Researcher: The starting design is an 87-residue minibinder against a PqqD family protein from Kitasatospora.

Target: MLTDDSARPVRSLHVRVRVFGDVVLLGSASRQSFELSEPAALLWRMLDGRHSVHALCRDFGAEYGLTAQEVREDVLEVLASFVEAGLVDDAGPGTVARGHRTADTEQT

Binder: MSEEKLERLREELRELGEILDEGVEEYKGIKVYPFEFKPRGLGIPYNIDVIERIKGSYKIDVYYPEANEANDRMADEILERFLRVLQ

A model of the two together, with the target as the first chain:
Amino acid sequence: MLTDDSARPVRSLHVRVRVFGDVVLLGSASRQSFELSEPAALLWRMLDGRHSVHALCRDFGAEYGLTAQEVREDVLEVLASFVEAGLVDDAGPGTVARGHRTADTEQT
Amino acid sequence: MSEEKLERLREELRELGEILDEGVEEYKGIKVYPFEFKPRGLGIPYNIDVIERIKGSYKIDVYYPEANEANDRMADEILERFLRVLQ
Repeated sequence: MLTDDSARPVRSLHVRVRVFGDVVLLGSASRQSFELSEPAALLWRMLDGRHSVHALCRDFGAEYGLTAQEVREDVLEVLASFVEAGLVDDAGPGTVARGHRTADTEQT
Repeated sequence: MSEEKLERLREELRELGEILDEGVEEYKGIKVYPFEFKPRGLGIPYNIDVIERIKGSYKIDVYYPEANEANDRMADEILERFLRVLQ
């Protein structure tokens, strides 16, 4: 399940995402639920179709003070699980980035 | 969230399109009110989560399939309307 370093994984259009503070729950129209650990949730948020696997490893590793090489196997394992569950696609030429907007009510 | 506020959110969405699914979920004391929402004239549904960590305090997330001008404007409109209801 090795992914090409130039591949650009992207969250599938059919995945419903629920964020509860730091917890991310993923589901699909097929009723599959998948709770993410904190590291997996961090990786999931990076999968916008604009980051290569190489960039993902670099940025993910930096978050934990590790090199891309040190985290590569773990990142690829998580990505493989996302692909196996139908949660992630490979972004090819012409794939558009997913969109997101967020706002909070006043929090004083 | 009161049922009155939730119905007001539904009313705002129905002015902009069609609610395909909705619910309420709770995890570790945090309530989430999800919507699957199809904007009028746009092809692929959005996922909207209204998250209540503390009563009366909300975070709104709008996820849409393509980052383009029309979807960006619609998402901003949803946020503006939801903020008016929830403040």

How does it sit?

Modeller: Binder residues 58 to 64 pair backbone to backbone with the target's G99 to T105. The binder's sheet covers target R16, R18 and F20, and its second helix holds target R101 through D72 and D76. All structures and outcomes here are computed, not measured.

Researcher: Take Y to E at positions 27 and 63. Y27 touches target F20 and E35, and Y63 target H100. Would you expect a destabilised complex?

Modeller: No, predicted stability is unchanged. Both glutamates only graze the target, so neither ring seems essential in this design.

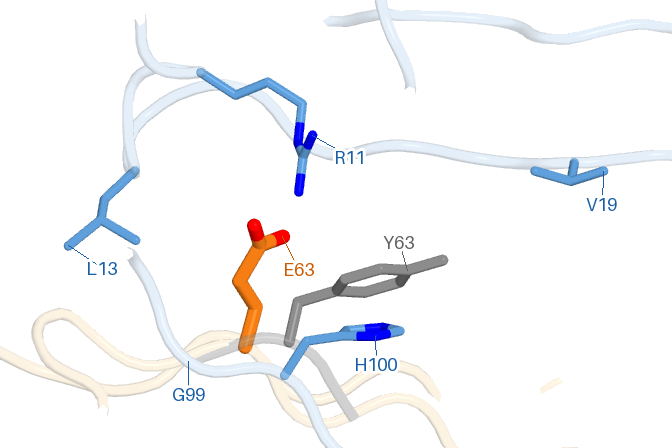
Y to E at position 63 near target R11 and H100, with the old side chain gray, the new orange and target residues blue. Dashes in these pictures mark polar contacts in a single prediction; some don't hold up in repeat predictions, and the text doesn't count them.

Researcher: Would K to Q at position 59 with E to R at position 66 alter binding? The originals rest on target D104 and V96, respectively.

Modeller: Yes, it is predicted to be far weaker, with no reliable placement of the binder. Both replacements change charge, but their effects cannot be separated.

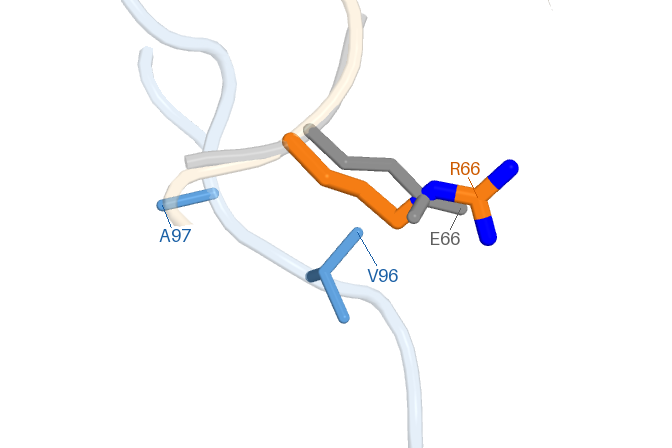
E to R at position 66, overlaid on the earlier pose, near target V96 and A97.

Researcher: I60 and A67 bond through their backbones to target A103 and A97. With I to W at position 60 and A to Y at position 67, is binding stronger or weaker?

Modeller: Neither; it is modelled as about equal. Both backbone bonds survive. W60 covers target A103 to T105 and Y67 target A97 to G99, without evident benefit.

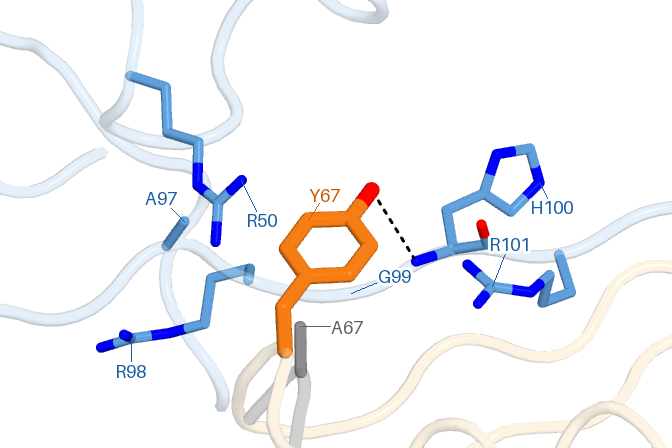
A to Y at position 67 beside target A97, R98 and G99.

Researcher: D21 has no steady contact, and L83 touches target A103 and T105. Would D to E at position 21 with L to K at position 83 destabilise the complex?

Modeller: No, stability likely stays the same. E21 remains free, and K83 still meets target A103, probably through its hydrocarbon stem.

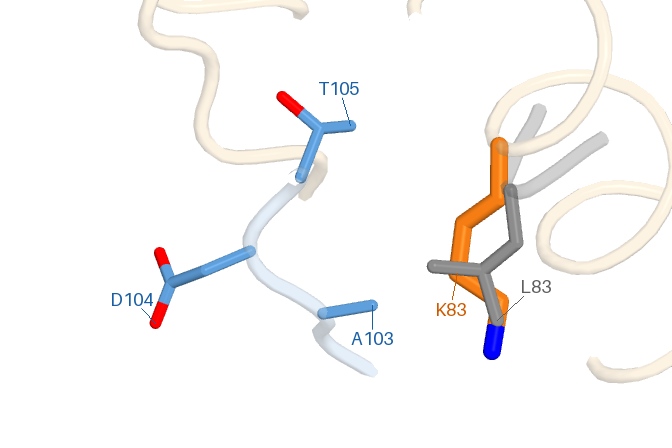
L to K at position 83 near target A103 and T105.

Researcher: N47 lies against target R16. Does N to D at position 47 affect binding?

Modeller: Essentially not, by prediction. D47 forms a salt bridge with that arginine, perhaps only repaying the cost of shedding water.

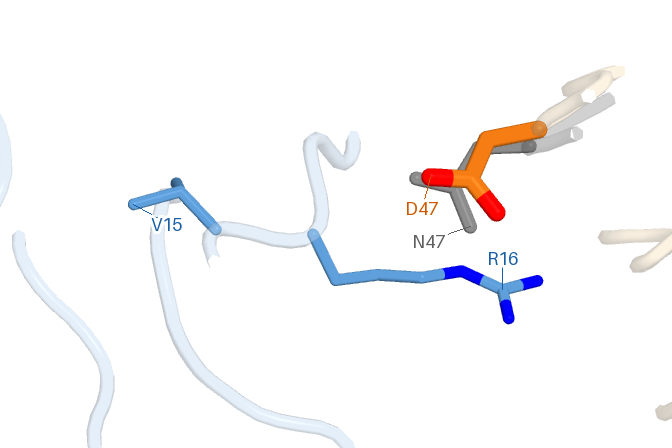
N to D at position 47 beside target R16.

Researcher: Next are V to Y at position 32, which touches target F20, and R to N at position 53, which grazes target G21. Stronger or weaker?

Modeller: About equal in the model. Y32 also reaches target R18, while N53 makes no lasting contact.

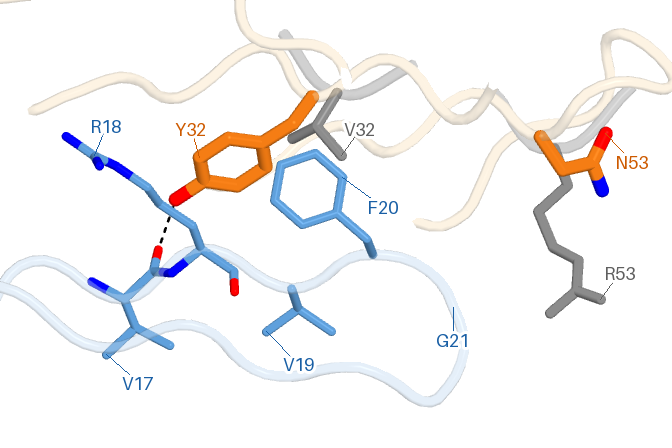
V to Y at position 32 and R to N at position 53, near target R18, F20 and G21.

Researcher: Would I to L at position 60 with Y to F at position 63 destabilise things? I60's backbone bonds to target T102 and A103, and Y63 touches target H100.

Modeller: No change is expected. L60 keeps those bonds, which need no particular side chain, and F63 meets target V17 and H100.

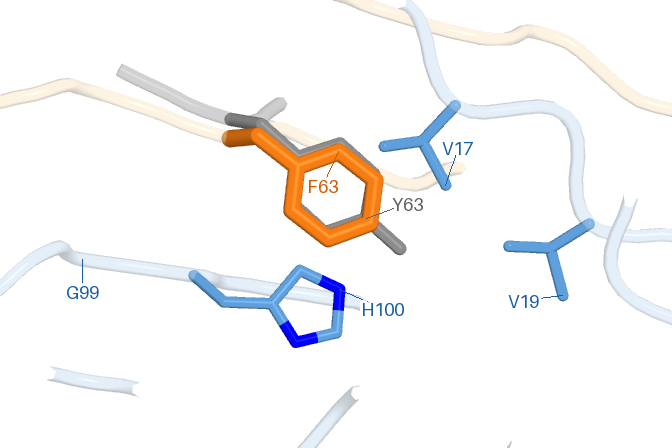
Y to F at position 63 near target V17 and H100.

Researcher: Y58 packs against target T105 and bonds to its backbone. Does Y to H at position 58 make a difference?

Modeller: Essentially none is predicted. H58 loses the packing but keeps the backbone pairing, and binder R53 gains salt bridges to target D104 and E106.

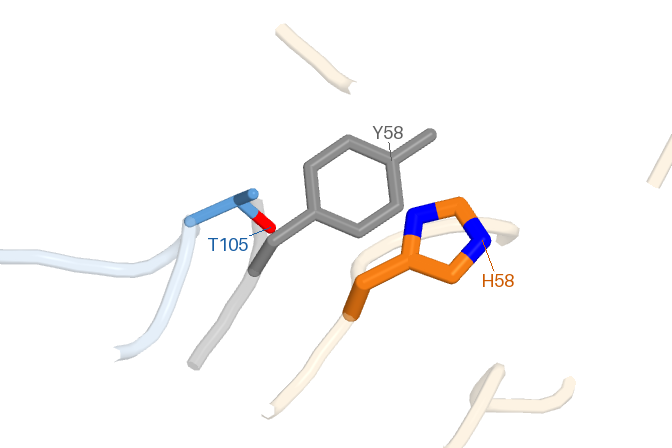
Y to H at position 58 beside target T105.

Researcher: Now pair N to D at position 47, by target R16, with D to E at position 61, which hydrogen-bonds to target H100 and T102. Stronger or weaker?

Modeller: Stronger, by prediction, and this mutant becomes the current lead. D47 bonds to the backbone of target V17, and the longer E61 reaches target V19 while holding H100. D47 alone was neutral, which suggests E61 or the combination is responsible.

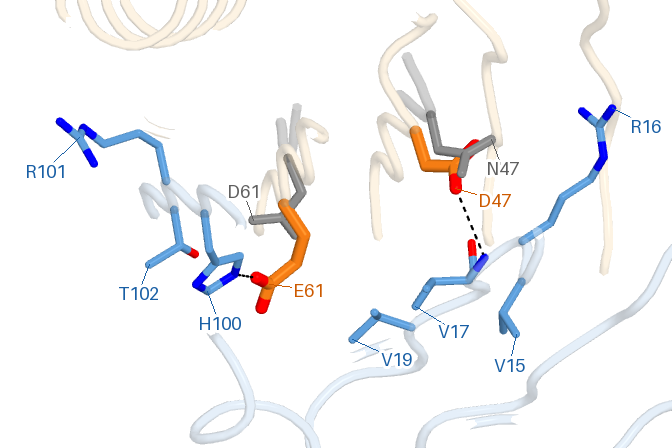
D to E at position 61 and N to D at position 47, near target R16, V17, V19 and H100.

Researcher: K55 sits in a loop without steady contact. Would K to N at position 55 destabilise the complex?

Modeller: No, it likely matches the current lead, which stays. N55 hydrogen-bonds to target E106, but bonds to the backbone of target V17 and V19 disappear, possibly cancelling the gain.

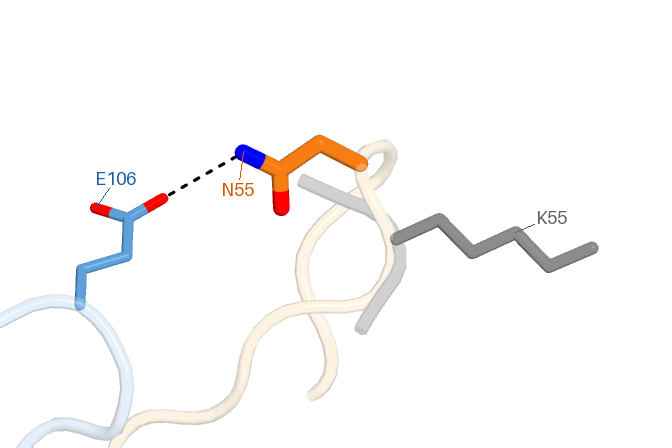
K to N at position 55 near target E106.

Researcher: D49 touches target R18 and V19's backbone, and Y58 target T105. Would D to N at position 49 with Y to H at position 58 change binding?

Modeller: Yes, it is predicted to strengthen, and both replacements enter the current lead. H58 keeps the backbone pairing. N49 hydrogen-bonds to target R18 and V17's backbone, while binder D47 gains a salt bridge to R18. An amide can both donate and accept hydrogen bonds, which may suit this strand edge, though N49 is never tested alone.

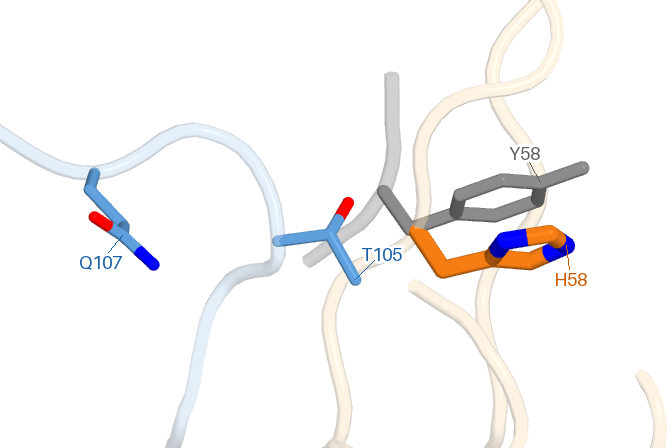
Y to H at position 58 near target T105 and Q107.

Researcher: L20 has no steady target contact. With L to R at position 20, stronger or weaker?

Modeller: Stronger in the model, so R20 joins the current lead. It sits near target R16, a like charge, so its own contact does not explain the gain. The effect may be indirect, since binder E22 now forms salt bridges with target R16 and R18.

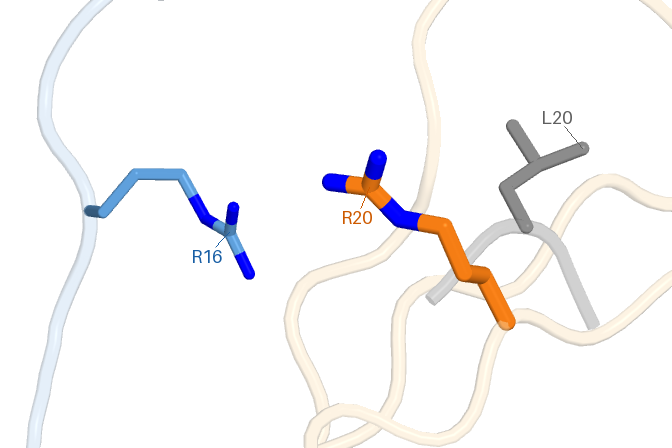
L to R at position 20 near target R16, with the old binder overlaid on the new pose.

Researcher: E61 now touches target V19 and T102, hydrogen-bonds to H100 and forms a salt bridge with R45. Would E to I at position 61 be destabilising?

Modeller: Yes, a large destabilisation is predicted. I61 keeps the packing but loses both polar links, and binder E22 loses its salt bridges. The carboxylate apparently matters more than bulk.

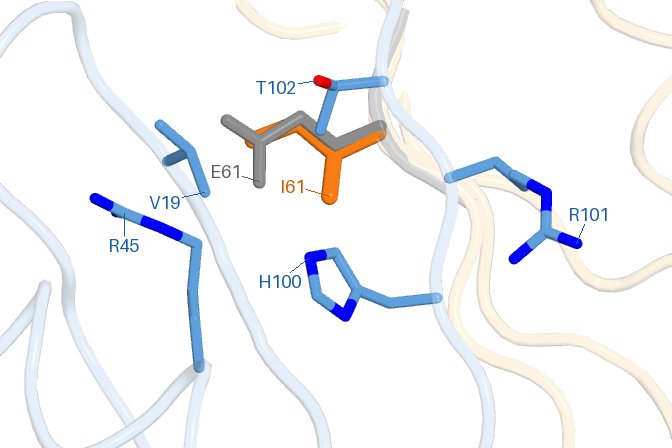
E to I at position 61 among target V19, R45, H100 and T102.

Researcher: E25 pairs with target R18 and touches F20; N49 bonds to the backbone of target V17 and V19. Do E to V at position 25 and N to D at position 49 alter binding?

Modeller: Yes, predicted binding is far weaker. V25 hardly reaches the target, and D49 trades its backbone bonds for salt bridges to target R16 and R18. Either change could be responsible.

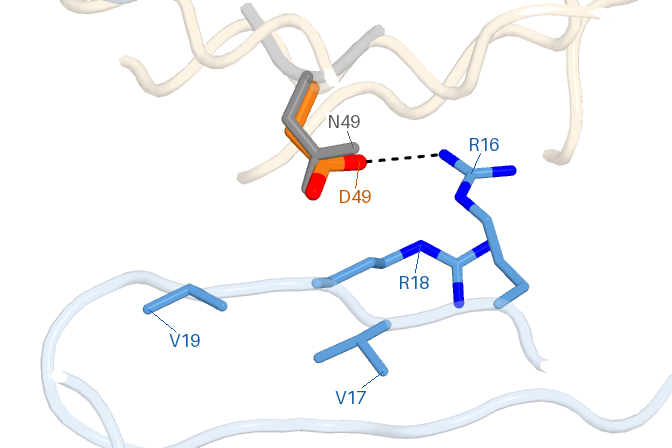
N to D at position 49 beside target R16 to V19.

Researcher: Y63 now lies among target R11, V17, W44 and H100, hydrogen-bonding to R45 and H100. With Y to D at position 63, stronger or weaker?

Modeller: Much weaker, the model says. D63 forms salt bridges with target R11 and R98 but gives up the ring's contacts. Glutamate was tolerated here in the starting design, so the tyrosine probably matters more now that it is better enclosed.

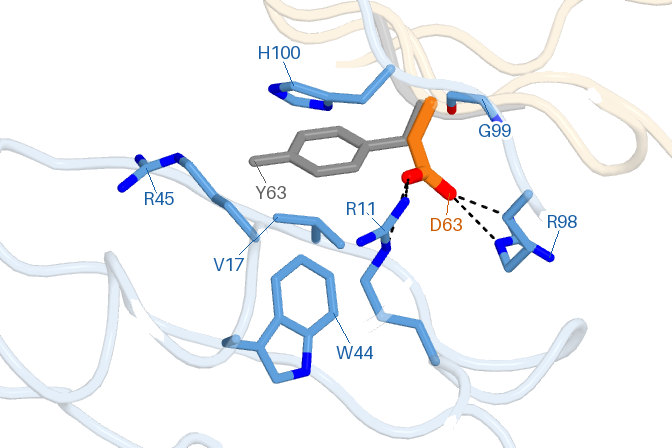
Y to D at position 63 among target R11, V17, W44, R45, R98 and H100.

Researcher: E36 pairs with target R16, and D47 with both R16 and R18. Would E to F at position 36 with D to A at position 47 destabilise the complex?

Modeller: Yes, likely by a wide margin. F36 merely brushes target R16, and A47 target V17. Removing two acids from this arginine patch is the probable cause, with their shares unknown.

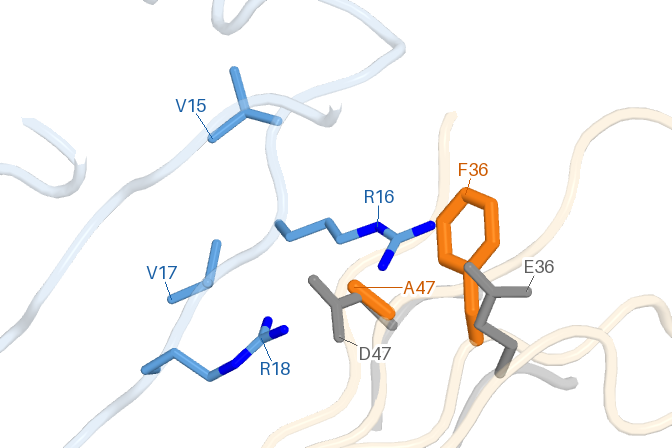
D to A at position 47 and E to F at position 36, near target R16, V17 and R18.

Researcher: Would E to M at position 25, which lies against target F20 and pairs with R18, change binding?

Modeller: Yes, it is expected to weaken. M25 packs against both residues but cannot form the salt bridge, suggesting that the charge counts.

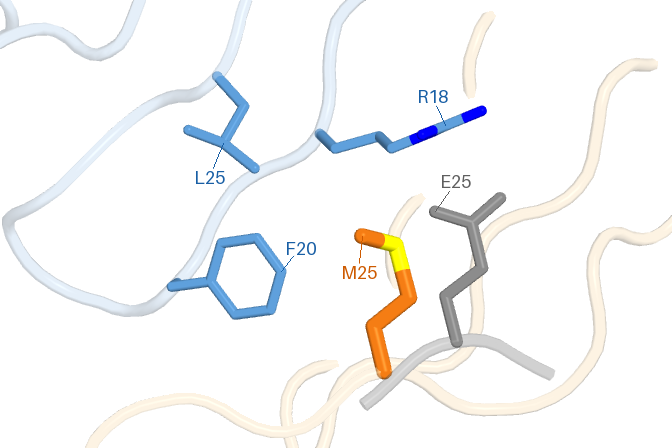
E to M at position 25 beside target R18 and F20.

Researcher: Which design is best overall?

Modeller: The current lead, carrying R20, D47, N49, H58 and E61. It has a confidently modelled interface and is predicted to bind far better than the start.

Final binder: MSEEKLERLREELRELGEIRDEGVEEYKGIKVYPFEFKPRGLGIPYDINVIERIKGSHKIEVYYPEANEANDRMADEILERFLRVLQ

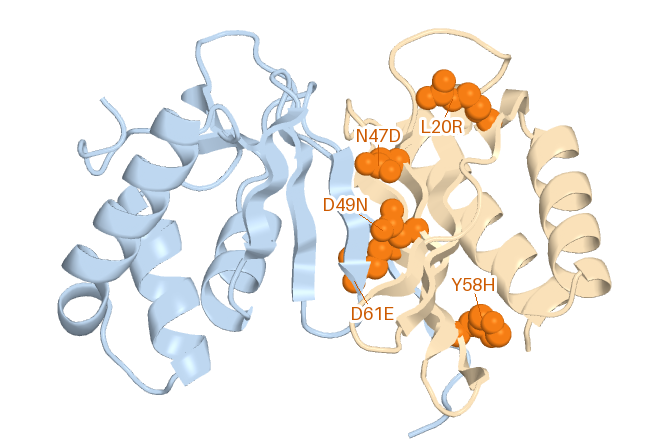
The final complex, with the target pale blue, the binder pale orange and changed side chains as orange spheres.

Researcher: What does this target want from a binder?

Modeller: The predictions favor a strand paired with target G99 to T105, carrying glutamate at binder position 61 for target R45 and H100, and tyrosine at 63 against target V17 and W44. They favor acids at binder positions 22, 25, 36 and 47 around target R16 and R18, with R20 nearby and probably a neutral amide at 49 for the target's backbone. Binder positions 58, 60 and 83 look tolerant. The models argue against hydrophobic replacements for those acids, aspartate at 63, and combining Q59 with R66. An extra salt bridge or larger ring does not by itself promise better predicted binding.